Minibinder variants against a Hahella DUF3221 protein

A tyrosine sits midway along a strand of the target, a DUF3221 domain-containing protein from Hahella, flanked by small polar residues and close to a leucine and a phenylalanine. The binder is an 89-residue minibinder that meets this site with its own strands. All structures are modelled, and every verdict on binding is a prediction drawn from them, with nothing measured.

Target sequence: MYRYRRMKIKSQLMLAMCSLLIGCSSNQTKEPTEVVFTFGETAITAPINENSAFASTKETDKEKVQLSGKIQKQDADYIVEVEFISETKESKARHSYNSTVLVKADEPLVIGHLEDDEFIINLKR

Starting binder: GVIVTVTAILTVKTADETETDTATDTFIAEDGEKLELEAERVDKDGIKFKFWVPYLAIPGKTVTFTLETEDDGKTKTFTLTITFTEDNN

Predicted structure:
Amino acid sequence: MYRYRRMKIKSQLMLAMCSLLIGCSSNQTKEPTEVVFTFGETAITAPINENSAFASTKETDKEKVQLSGKIQKQDADYIVEVEFISETKESKARHSYNSTVLVKADEPLVIGHLEDDEFIINLKR
Amino acid sequence: GVIVTVTAILTVKTADETETDTATDTFIAEDGEKLELEAERVDKDGIKFKFWVPYLAIPGKTVTFTLETEDDGKTKTFTLTITFTEDNN
């Protein structure tokens, strides 16, 4: 069996495709209150505490999902250290995502994907 | 803009093997410019992933992304390490 991989680096400008976002910044000093993390059909929300940290666990009969990390303000953006763990109980499938990303508040960001399932982080005010 | 060298190292580890790919590029960066790194894996089981990497024009910056998936005892680990180097010292 053979495997072939190629890595490619692209640089691109982030265009404000929605000029309508100009009006969305009226709450310029409000601190984020929660982190929403999505992977495929799974979503979990964690409130941000007074130490700029977040942690939440969501468990059902079919899955266990954990989200944790810290945020740190960086100018107009936020550095988010995030750990996401998803485990499907029936099949014992497990996914773990760890990263540090630069995120704008109220702007969902795709921070990766596995096959057709995207990892999305949203830092909500 | 500043001249930036980006070095990206992708490691894919499975139960039977570990493979590492390295890519380097140099470009002129503007503030707030984002990088899109595309890792493509071609095999019969085909796993494709991409990372959307926040970009900072800060020399010596290293960012690490780890994705681990485990299905039926079979573990695949993807580690993407990006080093940002400004070349105007």

At the start, binder strands 4 and 5 make backbone hydrogen bonds with the target, and binder F51 rests against that tyrosine, Y97. Each design modifies the working design, the best so far, and its changes carry forward only if it ranks higher.

By the model's reckoning, the D25P, V42L variant is a weaker binder than the start. Binder D25 lay against target I9, and binder V42 grazed target R3 and Y4, but the variant cannot be placed reliably. Proline lacks a backbone NH and may disrupt strand 2, though neither change is tested alone.

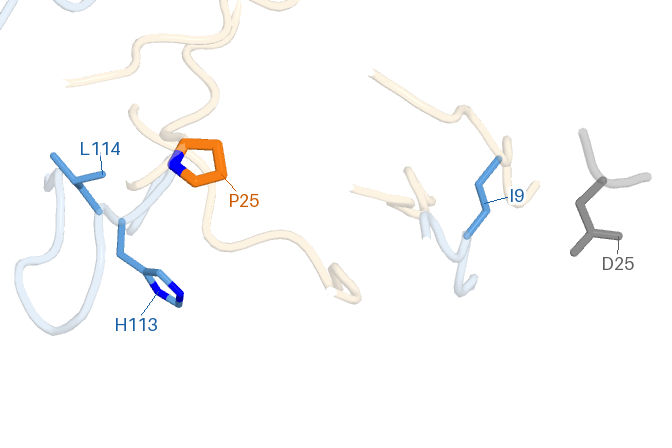
D25P laid onto the earlier pose near target I9, H113 and L114, with the old side chain gray, the new one orange and the target blue. In every panel, a dashed line is a polar contact in that particular model; the text goes by what most predictions agree on, which may be fewer bonds.

If K34W is applied, binding is predicted to stay about flat. The strand 3 lysine touched target M14, while the tryptophan meets target I9 and L102 in a shifted pose, apparently trading one nonpolar contact for another.

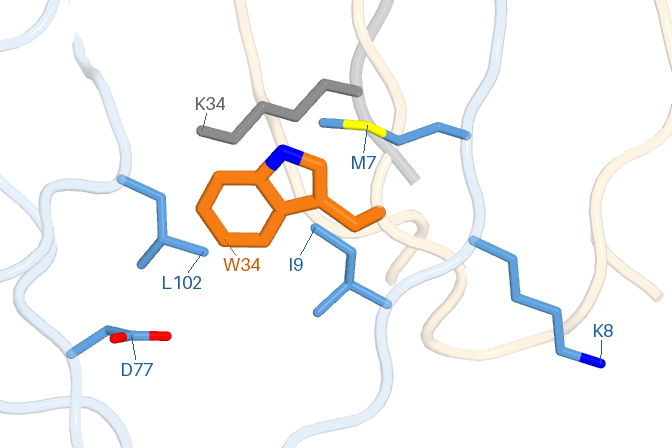
K34W in the new pose, near target I9 and L102.

Following A8V and K44S, the modelled complex is about equally stable. In strand 1, valine keeps alanine's contact with target I9 and adds target M7, while loop position 44 has no steady partner either way. Salt bridges appear elsewhere, to target R3 and R6, without net benefit.

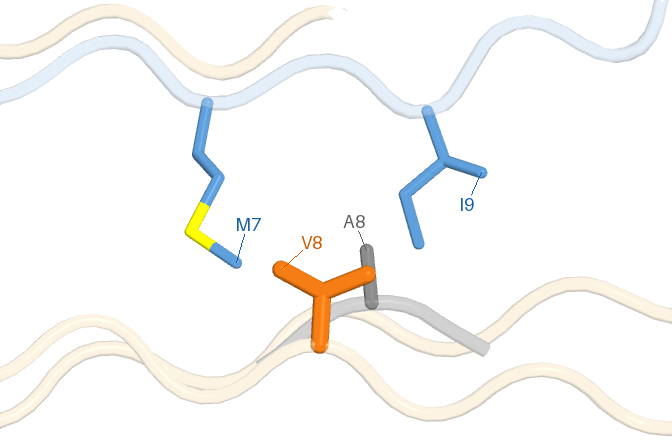
A8V beside target M7 and I9.

The model says E19Q with T66H leaves the interface about as strong. Binder Q19 now brushes target R3. In strand 5, histidine loses threonine's backbone hydrogen bond to target N98 and only skims target S96, a loss that new contacts elsewhere may offset.

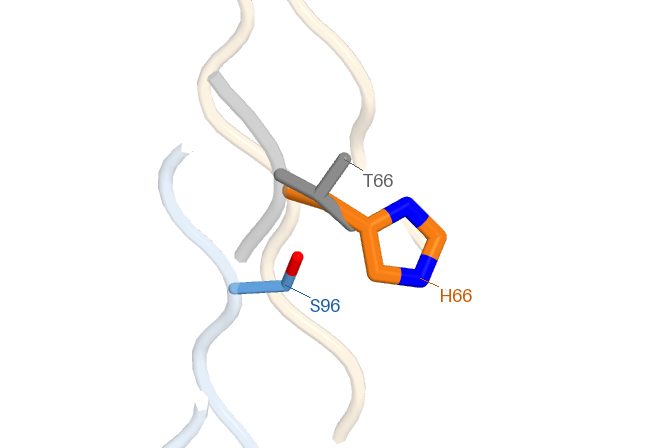
T66H in the new pose, near target S96.

The L10F, K34R design is computed to bind about as well as the start. The pose shifts, binder position 10 loses target M7, and binder position 34 leaves target M14 for target K104, where arginine gains contact but faces a like charge.

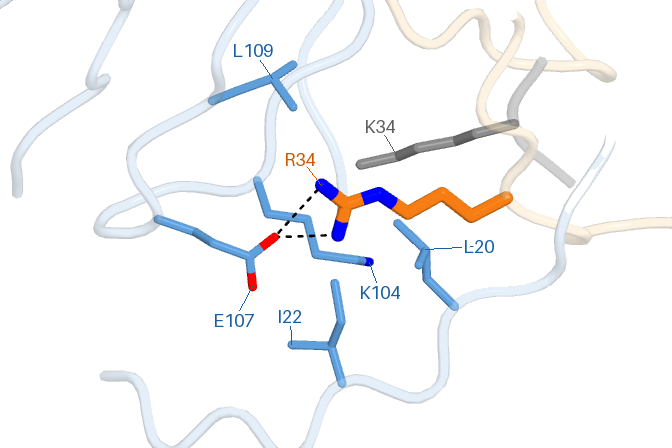
K34R in the new pose, near target K104, E107 and L109.

With A8D and Y55E applied, predicted binding goes up. Binder position 8 exchanges its contact with target I9 for a salt bridge to target R5. In strand 4, E55 grazes target T100 and V101, where tyrosine had no steady partner. The charge pair is a plausible cause, but is not isolated. Both changes enter the working design.

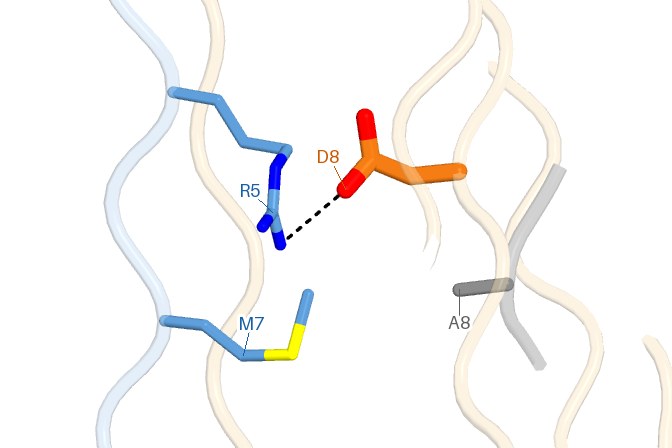
A8D in the new pose, near target R5 and M7.

Following L37I and E55Y, the complex is predicted to be far more stable. In strand 3, leucine lay against target I9, whereas isoleucine only skims target M7 and K8. The restored tyrosine now settles against target I79 and T100, and binder P54 gains a backbone hydrogen bond to target L102. A ring probably suits this partly nonpolar patch better than a carboxylate, but the start had Y55 without these contacts, so context seems to matter. Both changes are kept.

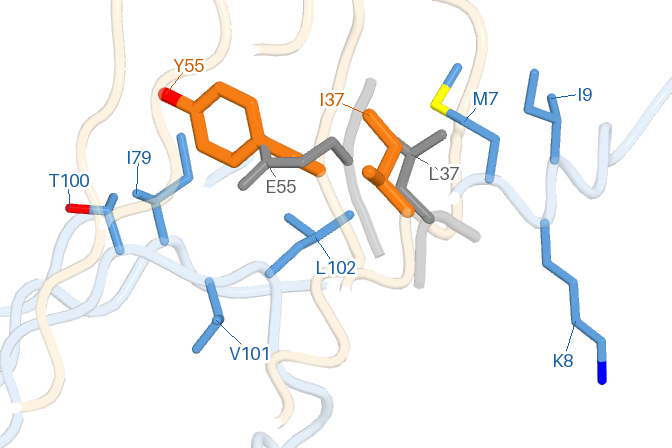
L37I and E55Y with target M7, K8, I79 and T100.

The model says E36D with E70D weakens the interface. Binder D36 gains a backbone hydrogen bond to target K10, which glutamate only brushed, and binder D70 keeps the one to target R94. Binder K48 no longer leans on target H113, but the contacts otherwise explain little.

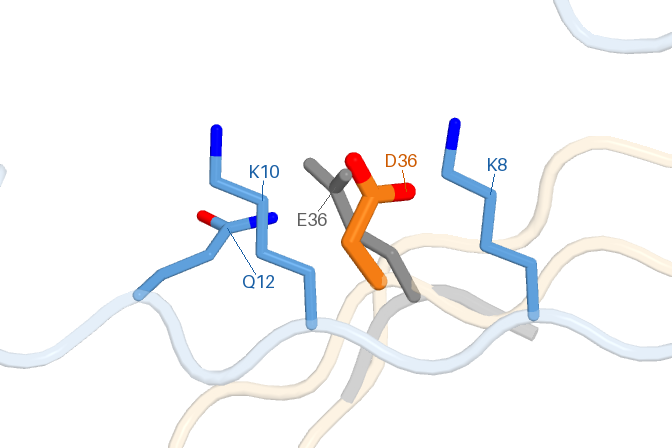
E36D near target K8, K10 and Q12.

By the model's reckoning, the K34Q, L67F variant binds far more weakly than the working design. Glutamine escapes the like charge of target K104 but retains little contact with target L102. In strand 5, L67 touched target Y97, L114 and F119, while phenylalanine loses Y97 in a different pose. The ring may be too bulky here, though the two effects cannot be separated.

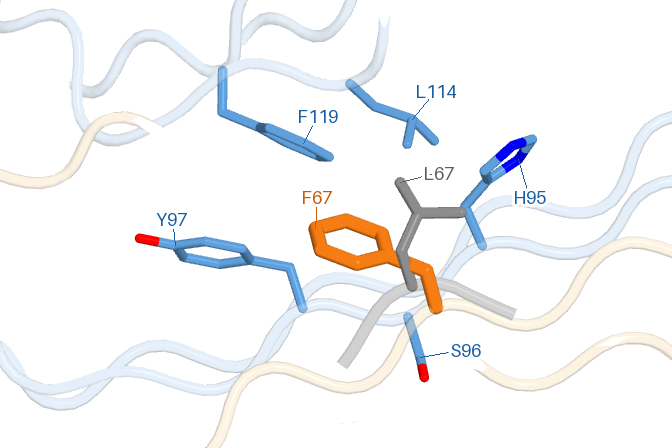
L67F in the new pose, near target Y97, L114 and F119.

If E36Q and E68T are applied, binding is expected to go down. Binder Q36 gains firmer contact with target I9. Binder T68 keeps the backbone bond to target S96 but gives up glutamate's salt bridge to target R94. That loss is the likelier cost, even though binder E70 takes up a bridge to the same arginine.

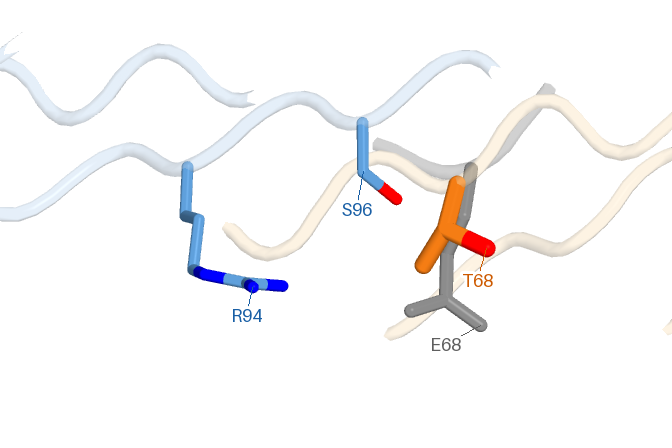
E68T beside target R94 and S96.

After F65N alone, the modelled complex is more stable. The strand 5 phenylalanine lay over target S99 and T100. Asparagine still touches S99 and adds hydrogen bonds to it and to the T100 backbone, suggesting that this polar stretch prefers a polar partner. N65 joins the working design.

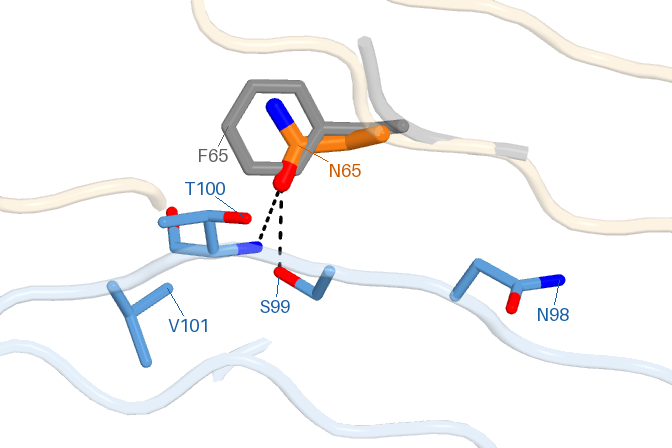
F65N beside target S99 and T100.

The model says K44R leaves the interface essentially intact. In this binder loop, either long, positive side chain rests against target M1.

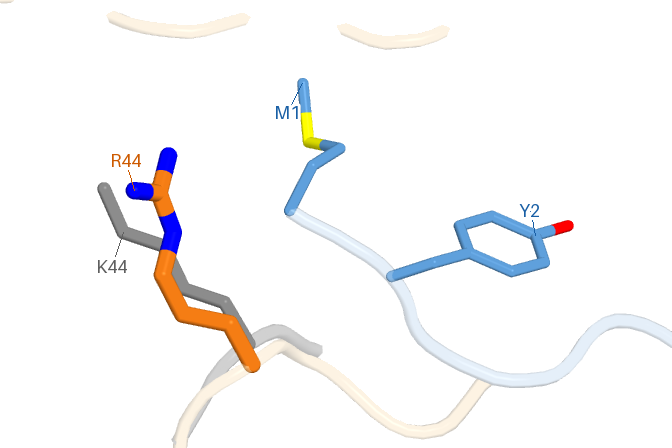
K44R near target M1 and Y2.

The K44V, I47M design is predicted to bind about as well as the working design. Valine keeps the contact with target M1 and adds a backbone hydrogen bond, while methionine extends from target E115 to L114 as well. Binder A39 loses target M7, perhaps cancelling these gains.

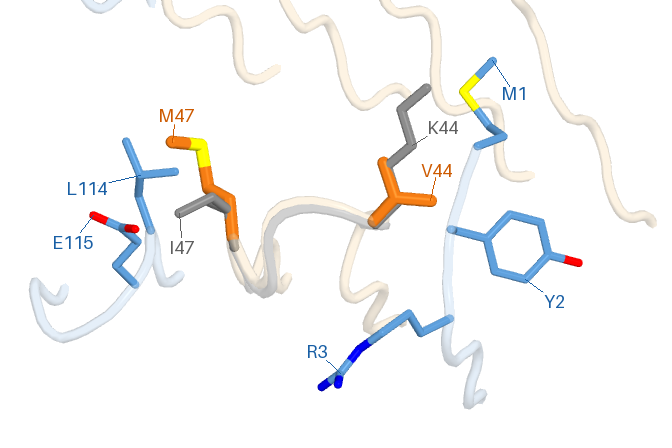
K44V and I47M with target M1, L114 and E115.

With K34N applied, computed binding stays roughly flat. Asparagine retains the backbone bond to target Q12 but drops lysine's other hydrogen bond there and its contact with target L102. Relief from repulsion by target K104 may balance this.

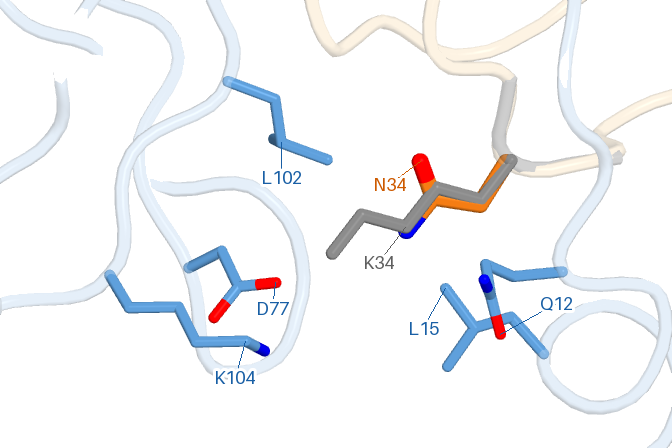
K34N near target Q12, L102 and K104.

Following L56I and L67I, the complex is predicted to be more stable. Binder I56 only grazes target Q74, where leucine lay against both Q74 and L102. Binder I67 meets target Y97, L114 and F119, as leucine did. These contacts do not explain the gain, though β-branched residues favor strands and might steady strands 4 and 5. Both changes carry forward.

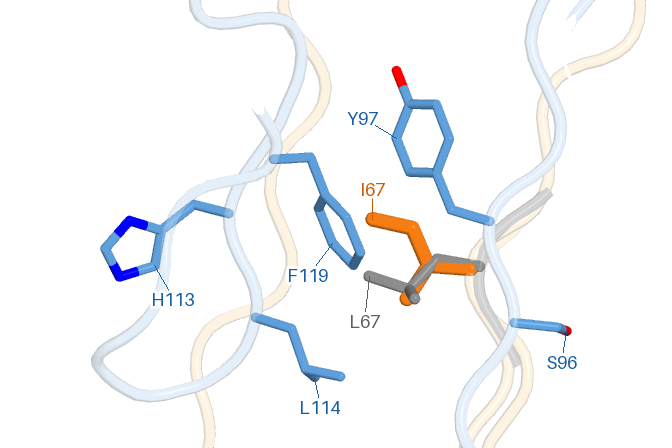
L67I among target Y97, L114 and F119.

The model says W52E with I67L leaves interface strength about the same. Glutamate preserves tryptophan's contact and backbone bond with target I111, so the large ring seems dispensable. Binder L67 loses target L114, while binder E19 gains a salt bridge to target R3.

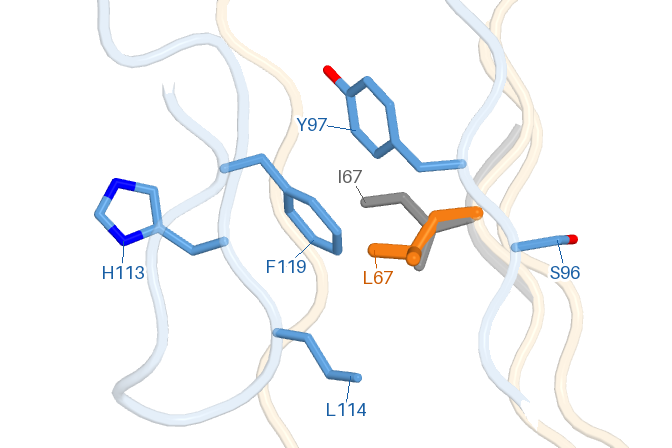
I67L near target Y97, L114 and F119.

By the model's reckoning, the F51Q, I67L variant roughly matches the working design. Glutamine stays against target Y97, as phenylalanine did, and adds a hydrogen bond to it, possibly compensating as binder L67 again loses target L114.

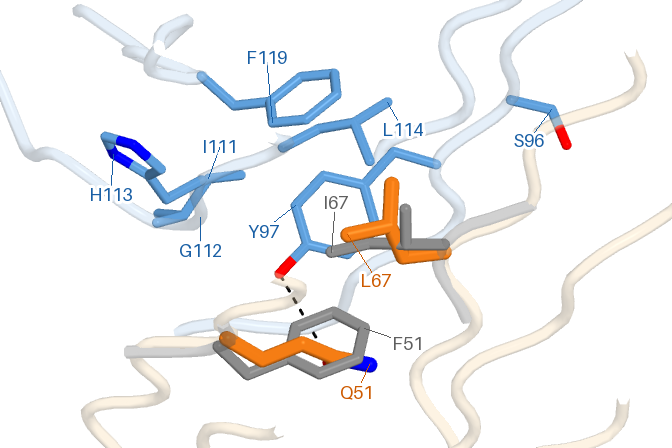
F51Q and I67L around target Y97, L114 and F119.

If P54W is applied, binding is expected to stay about level. Tryptophan loses proline's contact with target V101 but keeps target L109 and the backbone bond to target L102, which may matter more than side-chain size.

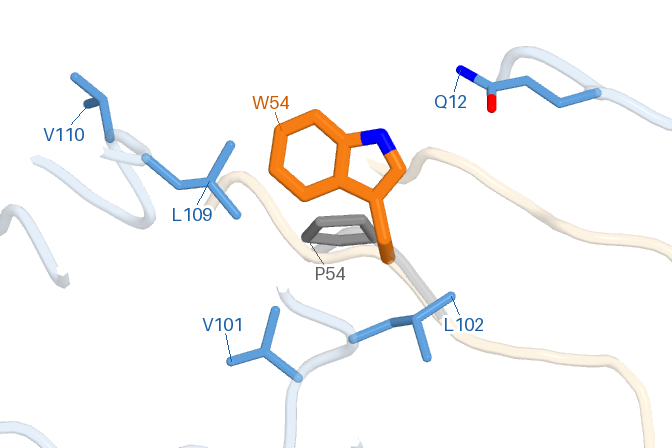
P54W near target V101, L102 and L109.

The best design overall carries A8D, L37I, L56I, F65N and L67I. It ranks far above the start in predicted binding, and its interface is modelled with confidence.

Final binder: GVIVTVTDILTVKTADETETDTATDTFIAEDGEKLEIEAERVDKDGIKFKFWVPYIAIPGKTVTNTIETEDDGKTKTFTLTITFTEDNN

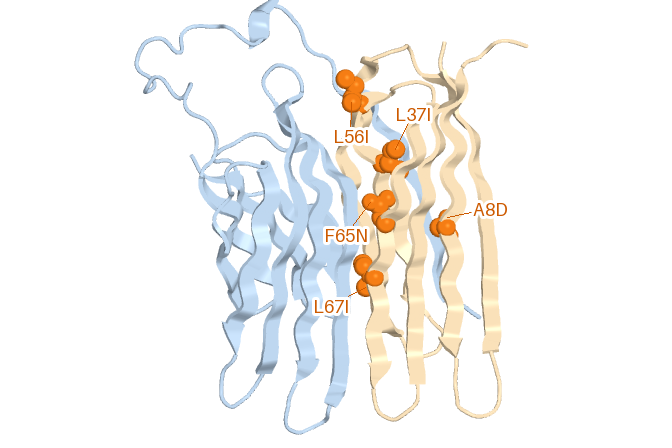
The final complex, with the target pale blue, the binder pale orange and side chains that differ from the start as orange spheres.

The predictions favor an interface carried by binder strands 4 and 5. Positions 48, 50, 52 and 54 make backbone hydrogen bonds to target E115, H113, I111 and L102, and binder positions 66, 68 and 70 to target N98, S96 and R94. On that frame, the clearest preference is for a hydrogen-bonding asparagine at binder 65, facing target S99 and T100. Paired changes suggest a branched aliphatic residue at 67 against target Y97, L114 and F119, a tyrosine at 55 over target I79 and T100, and a glutamate at 68 for target R94. Binder D8, I37 and I56 accompany gains but make no firm contact in the final model.

Binder positions 34, 44, 47, 51, 52 and 54 accept other side chains with little predicted effect. The changes to avoid, each seen only alongside another, are proline at 25 in strand 2, an aromatic ring at 67, loss of the acid at 68, and shortening the glutamates at 36 and 70.